# Mutations in a minibinder against sulfhydryl oxidase

Target, sulfhydryl oxidase: MANEEQNEDVANTTGHERSEKLPTSVVLGKDGKPCRSCTSFAAWKAMSKNKTRHDAAAQDQGSSVTARSDCPPDVETLGRGTWTLLHSIAATYPEMPSKSQQSDMMSFVKLFSKLYPCWVCSKDFQSYLGKEPPRVQSRDEFGKWLCDAHNEVNRKLGKPQFDCLRWDERWRTGWKDGRCD

Starting binder: QSYFLNVDNVDDLTYEERMKINDEQYELYKRLLSDKNLSKEEKKKILKQFLEFQKKFLPPFFYS

Modelled complex:
Amino acid sequence: MANEEQNEDVANTTGHERSEKLPTSVVLGKDGKPCRSCTSFAAWKAMSKNKTRHDAAAQDQGSSVTARSDCPPDVETLGRGTWTLLHSIAATYPEMPSKSQQSDMMSFVKLFSKLYPCWVCSKDFQSYLGKEPPRVQSRDEFGKWLCDAHNEVNRKLGKPQFDCLRWDERWRTGWKDGRCD
Amino acid sequence: QSYFLNVDNVDDLTYEERMKINDEQYELYKRLLSDKNLSKEEKKKILKQFLEFQKKFLPPFFYS
């Protein structure tokens, strides 16, 4: 039974040296208050600690700065869930979609870009949509378009590029070695 | 004229460098809001300037 999250936090006995590397960058909402869904949990927690530093004598010791699964998501949790959803939608999109299905997909992407609960993220995605309109004429084109968009994010974050020739294995069929079966 | 940095080559900065700069600009923003010599109207303009900084400078859509 694969349950990788609980095994990973035990595997590193030297995890103490890594706690100081967390980013502290706070993002404001348009109302001038910190935006929880725009800000990493590490930054949110660091900001909250500054307000109650004198109460640190309580036994709420420094556990991991990972957001709790029963709390509102931070920007990283929201983003990873977003990519999972969007690629899954693309994986179930028809090979030869009708005109109505193509129109619906285009409308969905545009509305999603406006409603995303991180306003700086929304503005960046809307800008990207203006430069690279979604290619909705087939699953293969939409999957590739989405993979290219994902790689633009990876580039901006300094992360490795994903090989979009392997998009279908990653998101639709599973890897050819059968590990997903 | 903005209180906050205008960086022409944002794409030349690493993510880590951009986050460090944002932290410094956020500290400046907080200091300006605490300045009792600035009017409410000036502080509204400062907020708008800071939001424009964050829009240009902060990271991409949908974190991965």
């Amino acid at each position: 039974m694969a349950n990788e999250e609980q095994n990973e936090d035990v595997a590193n006995t030297t995890g103490h040296e890594r706690s100081e590397k967390l980013p502290t960058s706070v993002v404001l909402g348009k109302d001038g208050k910190p935006c929880r869904s725009c800000t990493s949990f590490a930054a949110w927690k660091a900001m909250s600690k500054n307000k109650t530093r004198h109460d640190a004598a309580a036994q709420d010791q420094g556990s991991s700065v990972t957001a709790r699964s029963d709390c509102p998501p931070d920007v990283e949790t929201l983003g990873r869930g977003t990519w999972t959803l969007l690629h899954s939608i693309a994986a179930t999109y028809p090979e030869m979609p009708s005109k109505s299905q193509q129109s619906d997909m285009m409308s969905f992407v545009k509305l999603f870009s406006k409603l995303y609960p991180c306003w700086v993220c929304s503005k960046d995605f809307q800008s990207y949509l203006g430069k690279e309109p979604p290619r909705v004429q087939s699953r293969d084109e939409f999957g590739k378009w989405l993979c290219d968009a994902h790689n633009e994010v990876n580039r901006k974050l300094g992360k490795p590029q994903f090989d979009c020739l392997r998009w279908d294995e990653r998101w639709r069929t599973g890897w050819k070695d059968g590990r997903c079966d | 004229q903005s209180y906050f940095l205008n960086v022409d080559n944002v794409d030349d900065l690493t993510y880590e460098e951009r986050m460090k700069i944002n932290d410094e600009q956020y500290e400046l923003y907080k200091r300006l809001l605490s300045d009792k010599n600035l009017s409410k109207e000036e502080k509204k303009k400062i907020l708008k300037q800071f939001l424009e900084f964050q829009k240009k400078f902060l990271p991409p859509f949908f974190y991965s």

All structures and binding effects were computed rather than measured.

## Asp23Asn

With Asp23Asn, predicted binding stayed about level with the starting binder, which remained the working design. Asp23, in the binder's first helix, had hydrogen-bonded to target Thr24. Asparagine bonded to that residue's backbone and rested against target Ser25, suggesting that the negative charge was dispensable.

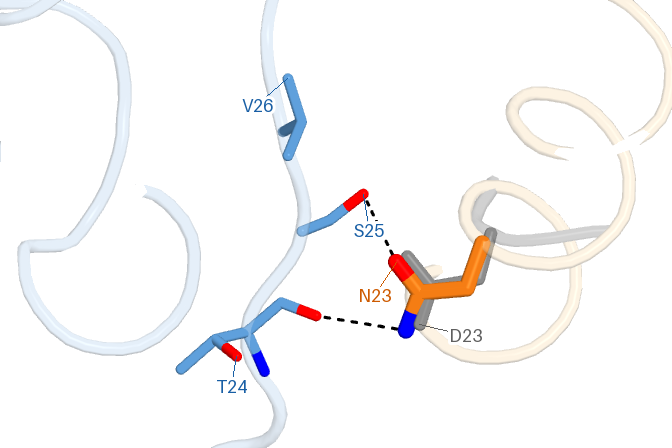
Asp23Asn, with the old side chain gray, the new one orange, and target Thr24, Ser25 and Val26 blue. Each close-up shows one of several predicted models, with close polar atoms joined by dashes; the text follows the consensus of the predictions, so the two can differ.

## Gln54Phe

For predicted binding, Gln54Phe was very harmful, and it was discarded. From the binder's second helix, Gln54 had hydrogen-bonded to the backbone of target Val26 and Leu28 while touching Val27. The mutant could not be placed reliably, but phenylalanine's side chain cannot form those bonds, a plausible reason for the loss.

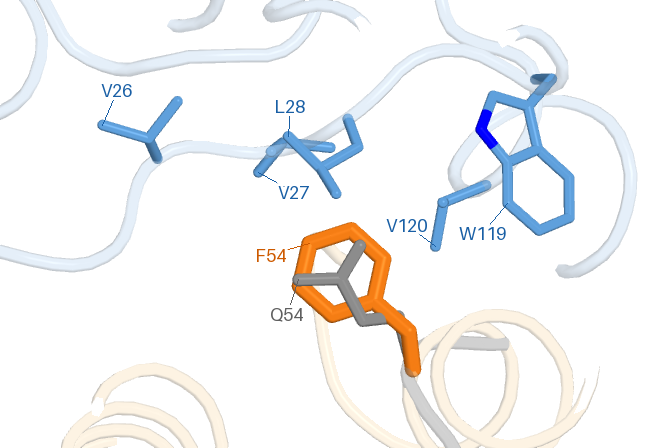
Gln54Phe with target Val26, Val27, Leu28 and Trp119.

## Met19Lys, Leu47Lys and Tyr63Lys

Judged against the working design, the variant carrying Met19Lys, Leu47Lys and Tyr63Lys had a looser predicted hold and was dropped. In the binder's first helix, Lys19 kept methionine's contact with target Ser25 and added a backbone hydrogen bond. In the second, Lys47 lost leucine's contact with target Gly32. In the terminal loop, Lys63 retained tyrosine's packing against target Val75, Glu76 and Leu157, adding a salt bridge to Glu76. Lost packing, also seen at binder Tyr26 and Leu58, may have outweighed the gains, though no single mutation could be blamed.

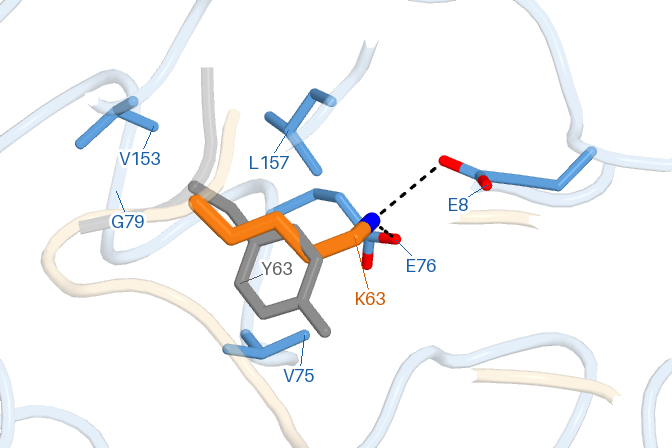
Tyr63Lys with target Val75, Glu76 and Leu157.

## Leu51His and Phe62Ile

The design with Leu51His and Phe62Ile was predicted to bind far less tightly than the working design and was set aside. Binder Leu51, in the second helix, had touched target Lys30 and Trp119. The binder's loop residue Phe62 had nestled among target Thr82, Trp83, Leu86, Phe112, Tyr116 and Phe125. Isoleucine probably filled this aromatic pocket poorly, but no dependable structure emerged, and histidine may have contributed.

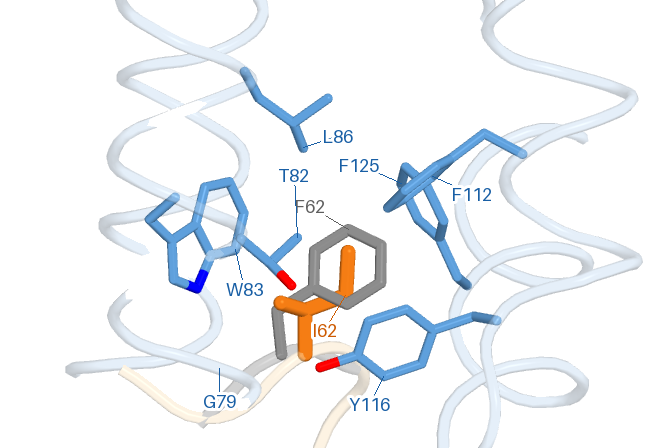
Phe62Ile with target Trp83, Phe112, Tyr116 and Phe125.

## Tyr63Phe

Against the target, Tyr63Phe performed worse than the working design in the predictions and was not kept. It removed the hydroxyl from a binder ring lying against target Val75, Glu76 and Leu157. The resulting complex was uncertain, and the earlier contacts did not explain the decline.

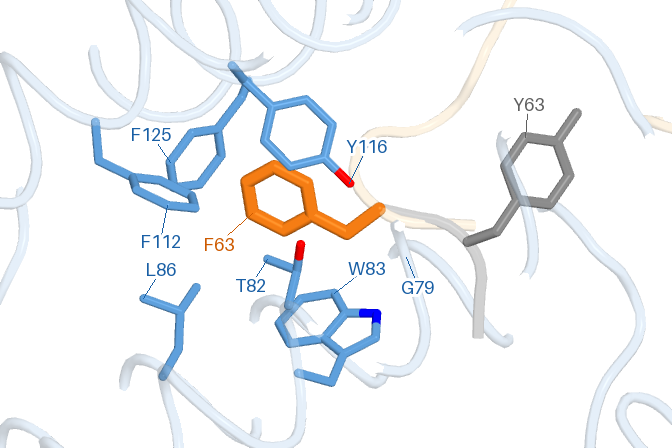
Tyr63Phe with target Gly79, Thr82 and Trp83.

## Phe62Met

With Phe62Met, predicted binding fell sharply, so the binder kept phenylalanine. No trustworthy placement was obtained. Methionine is hydrophobic but flexible, and this lone mutation suggested that the pocket lined by target Trp83, Phe112, Tyr116 and Phe125 preferred a flat, rigid ring.

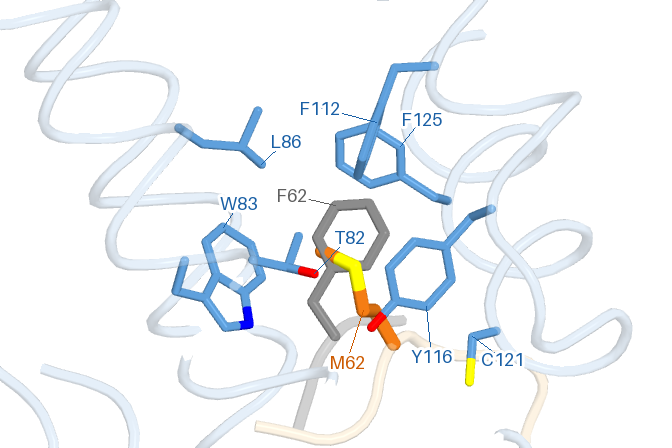
Phe62Met with target Trp83, Leu86, Phe112 and Phe125.

## Tyr29Arg and Phe61Val

Together, Tyr29Arg and Phe61Val were very harmful to predicted binding and were discarded. Binder Tyr29, in the first helix, had leaned on target Leu28. In the binder's loop, Phe61 had contacted target Trp83, Cys121, Asp124, Phe125, Tyr128, Ala149 and Val153. Valine was probably too small to span that surface, although the complex was unresolved and arginine's share unknown.

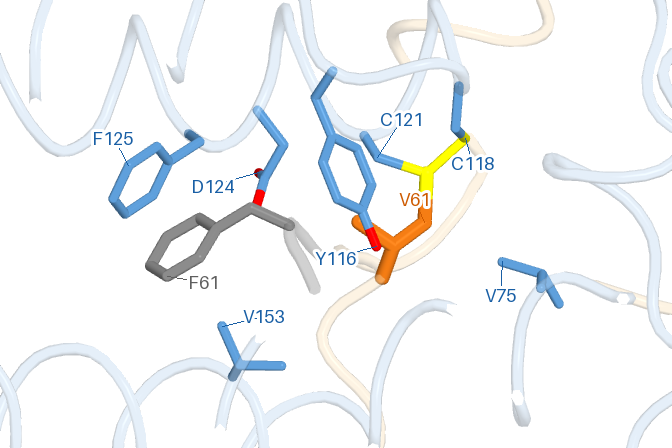
Phe61Val with target Cys121, Asp124, Phe125 and Val153.

## Tyr26Phe and Tyr63Leu

With Tyr26Phe and Tyr63Leu, the modelled hold was neither firmer nor looser, and the working design stood. Binder Phe26, in the first helix, preserved packing against target Val26 and Leu28, while binder Leu63 still met target Val75, Glu76 and Leu157. In this pairing, neither hydroxyl appeared necessary, nor did a ring at position 63.

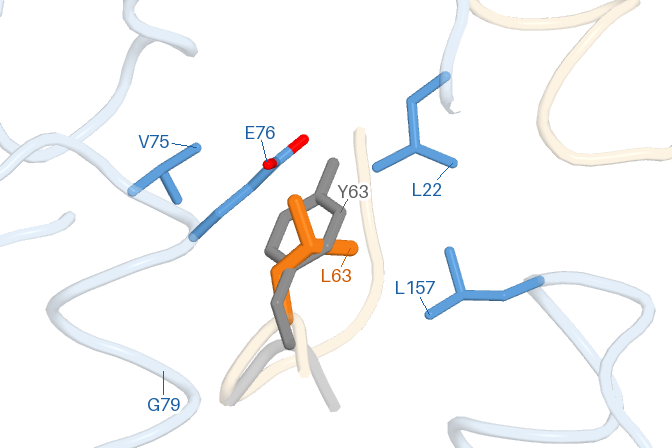
Tyr63Leu with target Val75, Glu76 and Leu157.

## Arg18Glu, Leu51Asp and Phe61Val

The design combining Arg18Glu, Leu51Asp and Phe61Val was predicted to bind far less tightly than the working design and was dropped. Binder Arg18, in the first helix, had hydrogen-bonded to the backbone of target Lys156, which a glutamate side chain cannot normally do. Aspartate put charge where leucine had met target Trp119, and valine again removed a broadly contacting ring. Without a credible structure, all remained possible causes.

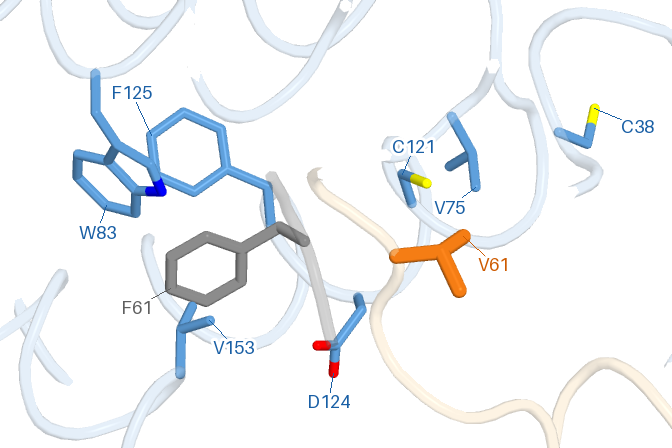
Phe61Val laid onto the earlier design's pose, with target Trp83, Asp124 and Phe125.

## Met19Thr and Tyr63Arg

The variant with Met19Thr and Tyr63Arg performed better in the predictions and became the working design. Binder Thr19 still touched target Ser25. Binder Arg63 kept its contact with target Leu157 but exchanged Val75 and Glu76 for a hydrogen bond to the backbone of target Cys38. Binder Ser64 also gained contact with target Gly79. Arginine's reach may have helped, but neither mutation was tested alone.

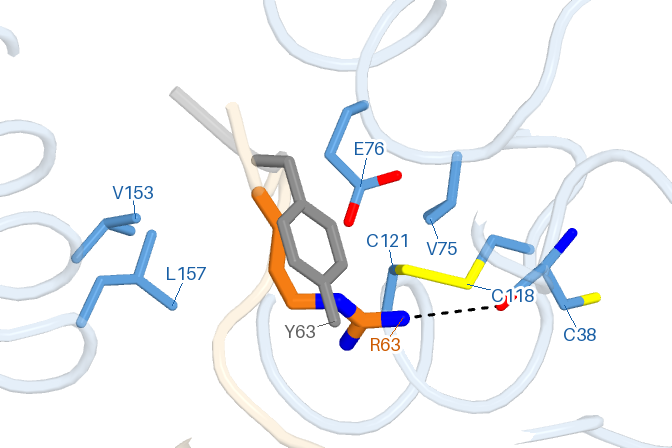
Tyr63Arg with target Cys38, Val75, Glu76 and Leu157.

## Phe50Leu and Pro59Arg

With Phe50Leu and Pro59Arg, predicted binding went down, and neither was retained. Binder position 50, in the second helix, still touched target Leu28, and loop position 59 still touched target Asp124. However, arginine brought positive charge near target Lys156, and binder Asp23 lost its bond to the backbone of target Ser25. Repulsion, a looser loop or the smaller leucine could have been responsible.

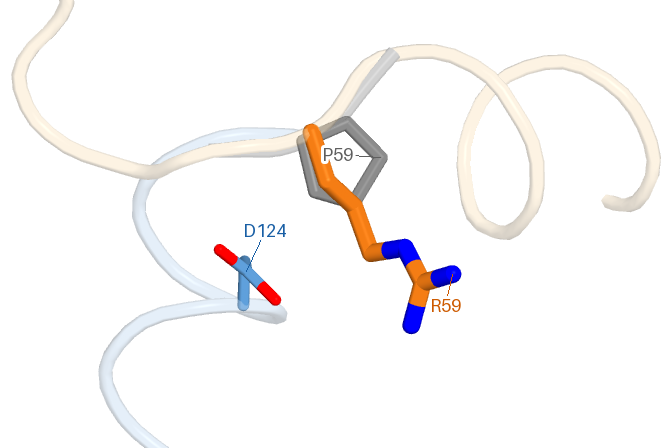
Pro59Arg with target Asp124.

## Gln54Val

For predicted binding, Gln54Val was harmful, so glutamine stayed. Valine touched target Trp119 but forfeited the backbone bonds to target Val26 and Leu28, and binder Asn22 also lost its bond to Val26. As with phenylalanine, a hydrophobic side chain seemed a poor substitute for the amide.

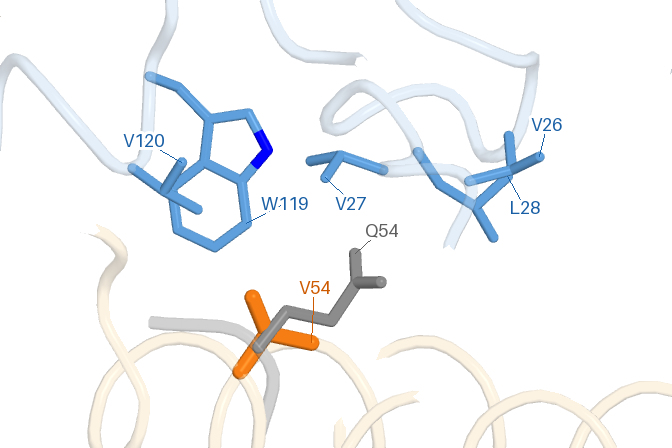
Gln54Val with target Val26, Leu28 and Trp119.

## Tyr15Leu and Phe61Ile

Judged against the working design, Tyr15Leu with Phe61Ile gave a far looser predicted hold and was discarded. Binder Tyr15, in the first helix, had rested on target Leu157. The new arrangement was uncertain, but isoleucine, like valine, may have failed to replace the ring's packing around target Trp83 and Phe125.

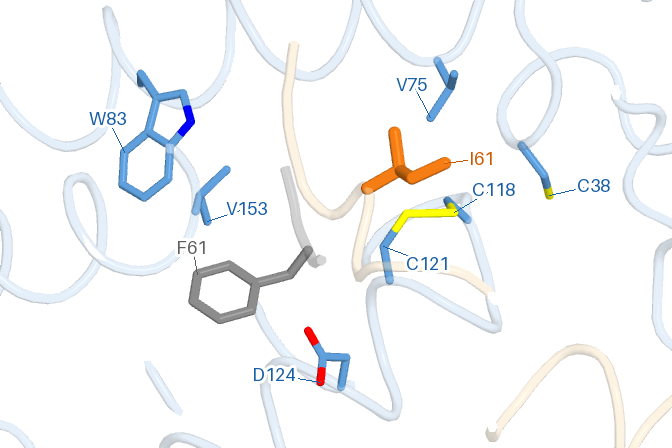
Phe61Ile laid onto the earlier design's pose, with target Trp83, Asp124 and Val153.

## Pro59Tyr

The Pro59Tyr variant was predicted to bind less tightly than the working design and was set aside. Tyrosine only grazed target Asp124, against which proline had packed, and binder Leu58 lost contact with target Val27. Consistent with the arginine variant, proline's rigidity may have helped position the loop.

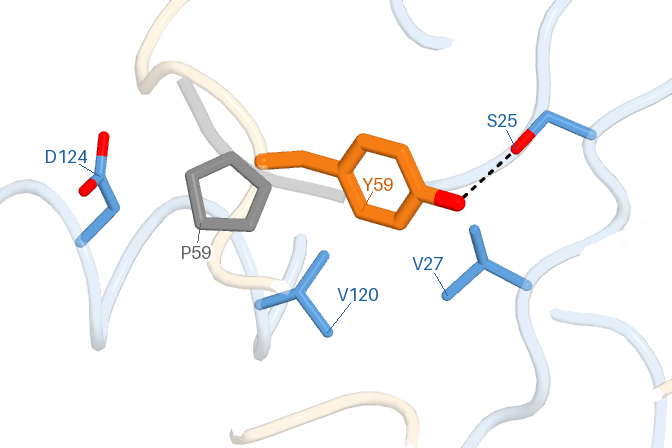
Pro59Tyr with target Val27, Val120 and Asp124.

## Asp23Ala, Tyr26Phe and Pro60Val

The variant with Asp23Ala, Tyr26Phe and Pro60Val outperformed the working design in the predictions and replaced it. Binder Ala23 traded hydrogen bonds for packing across target Pro23, Thr24 and Ser25. Binder Phe26 kept its partners, as did Val60 in the loop, against target Val153, Lys156 and Leu157. Binder Glu27 reached target Pro23 and the backbone of binder Pro59 bonded to target Lys156, although binder Arg63 lost its bond to target Cys38. A closer fit around target Pro23 may have helped, but credit belonged to the combination.

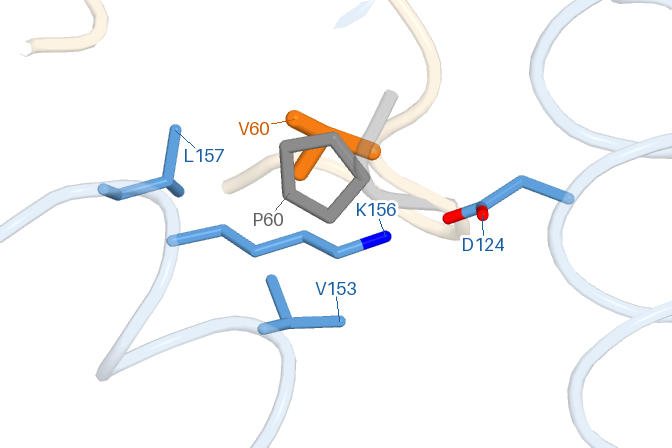
Pro60Val with target Val153, Lys156 and Leu157.

## Thr19Glu

With Thr19Glu, predicted binding went up, and the mutation joined the working design. Both residues bonded to target Ser25 through the binder's backbone, so the contacts did not explain the gain.

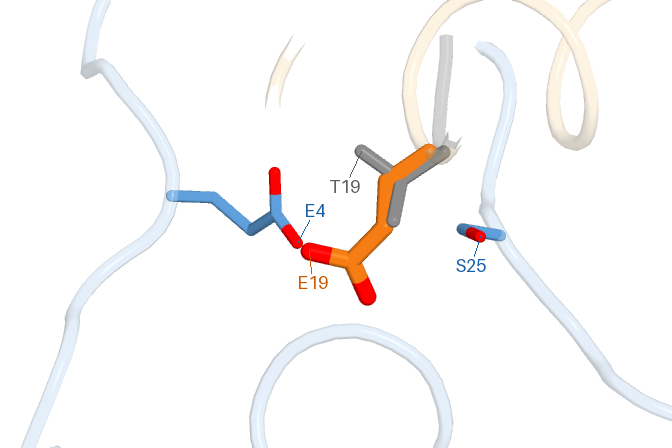
Thr19Glu with target Glu4 and Ser25.

## Glu19Ser, Val60Met and Ser64His

Together, Glu19Ser, Val60Met and Ser64His were very harmful to predicted binding and were dropped. Binder positions 19 and 60 kept their partners. At the binder's terminus, His64 still touched target Arg80, added Gly79, and switched its backbone bonding from target Lys159 to Trp83 and His150. Binder Arg63 lost contact with target Leu157. Bulkier residues may have displaced the loop, and losing glutamate may also have mattered.

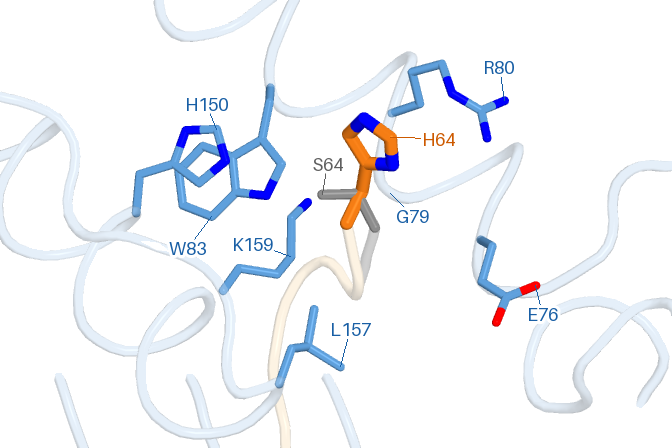
Ser64His with target Gly79, Arg80, Trp83, His150 and Lys159.

## Met19Glu, Asp23Ala, Tyr26Phe, Pro60Val and Tyr63Arg

The best design carried these mutations and was predicted to bind far better than the starting binder, with a confidently modelled interface.

Final binder: QSYFLNVDNVDDLTYEEREKINAEQFELYKRLLSDKNLSKEEKKKILKQFLEFQKKFLPVFFRS

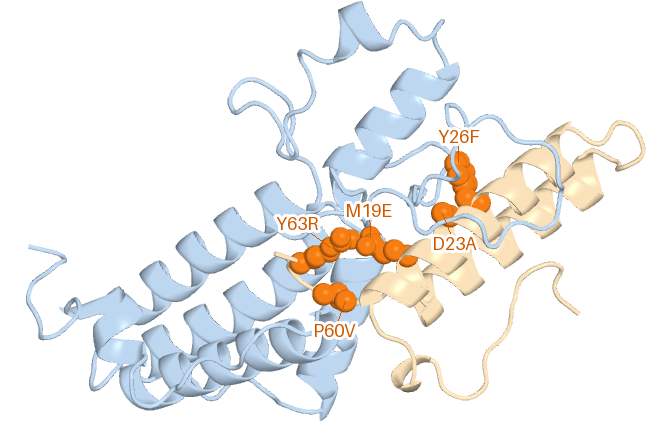
The final complex, with the target pale blue, the binder pale orange and mutated side chains as orange spheres.

The predictions favored a binder anchored by phenylalanines at 61 and 62 around target Trp83 and Phe125, and by glutamine at 54 bonding to the backbone of target Val26 and Leu28. Single mutations supported positions 54 and 62, whereas 61 changed only in combinations.

Around these anchors, they favored binder Pro59 and Glu19 and, within combinations, a small alanine at 23, phenylalanine at 26, valine at 60 and arginine at 63, which ultimately formed a salt bridge with target Glu76. They disfavored nonaromatic replacements at 61 or 62, hydrophobic residues at 54, loss of Pro59 and phenylalanine at 63. Less certainly, they argued against polar replacements for binder Leu47 and Leu51 and added bulk at 60 and 64.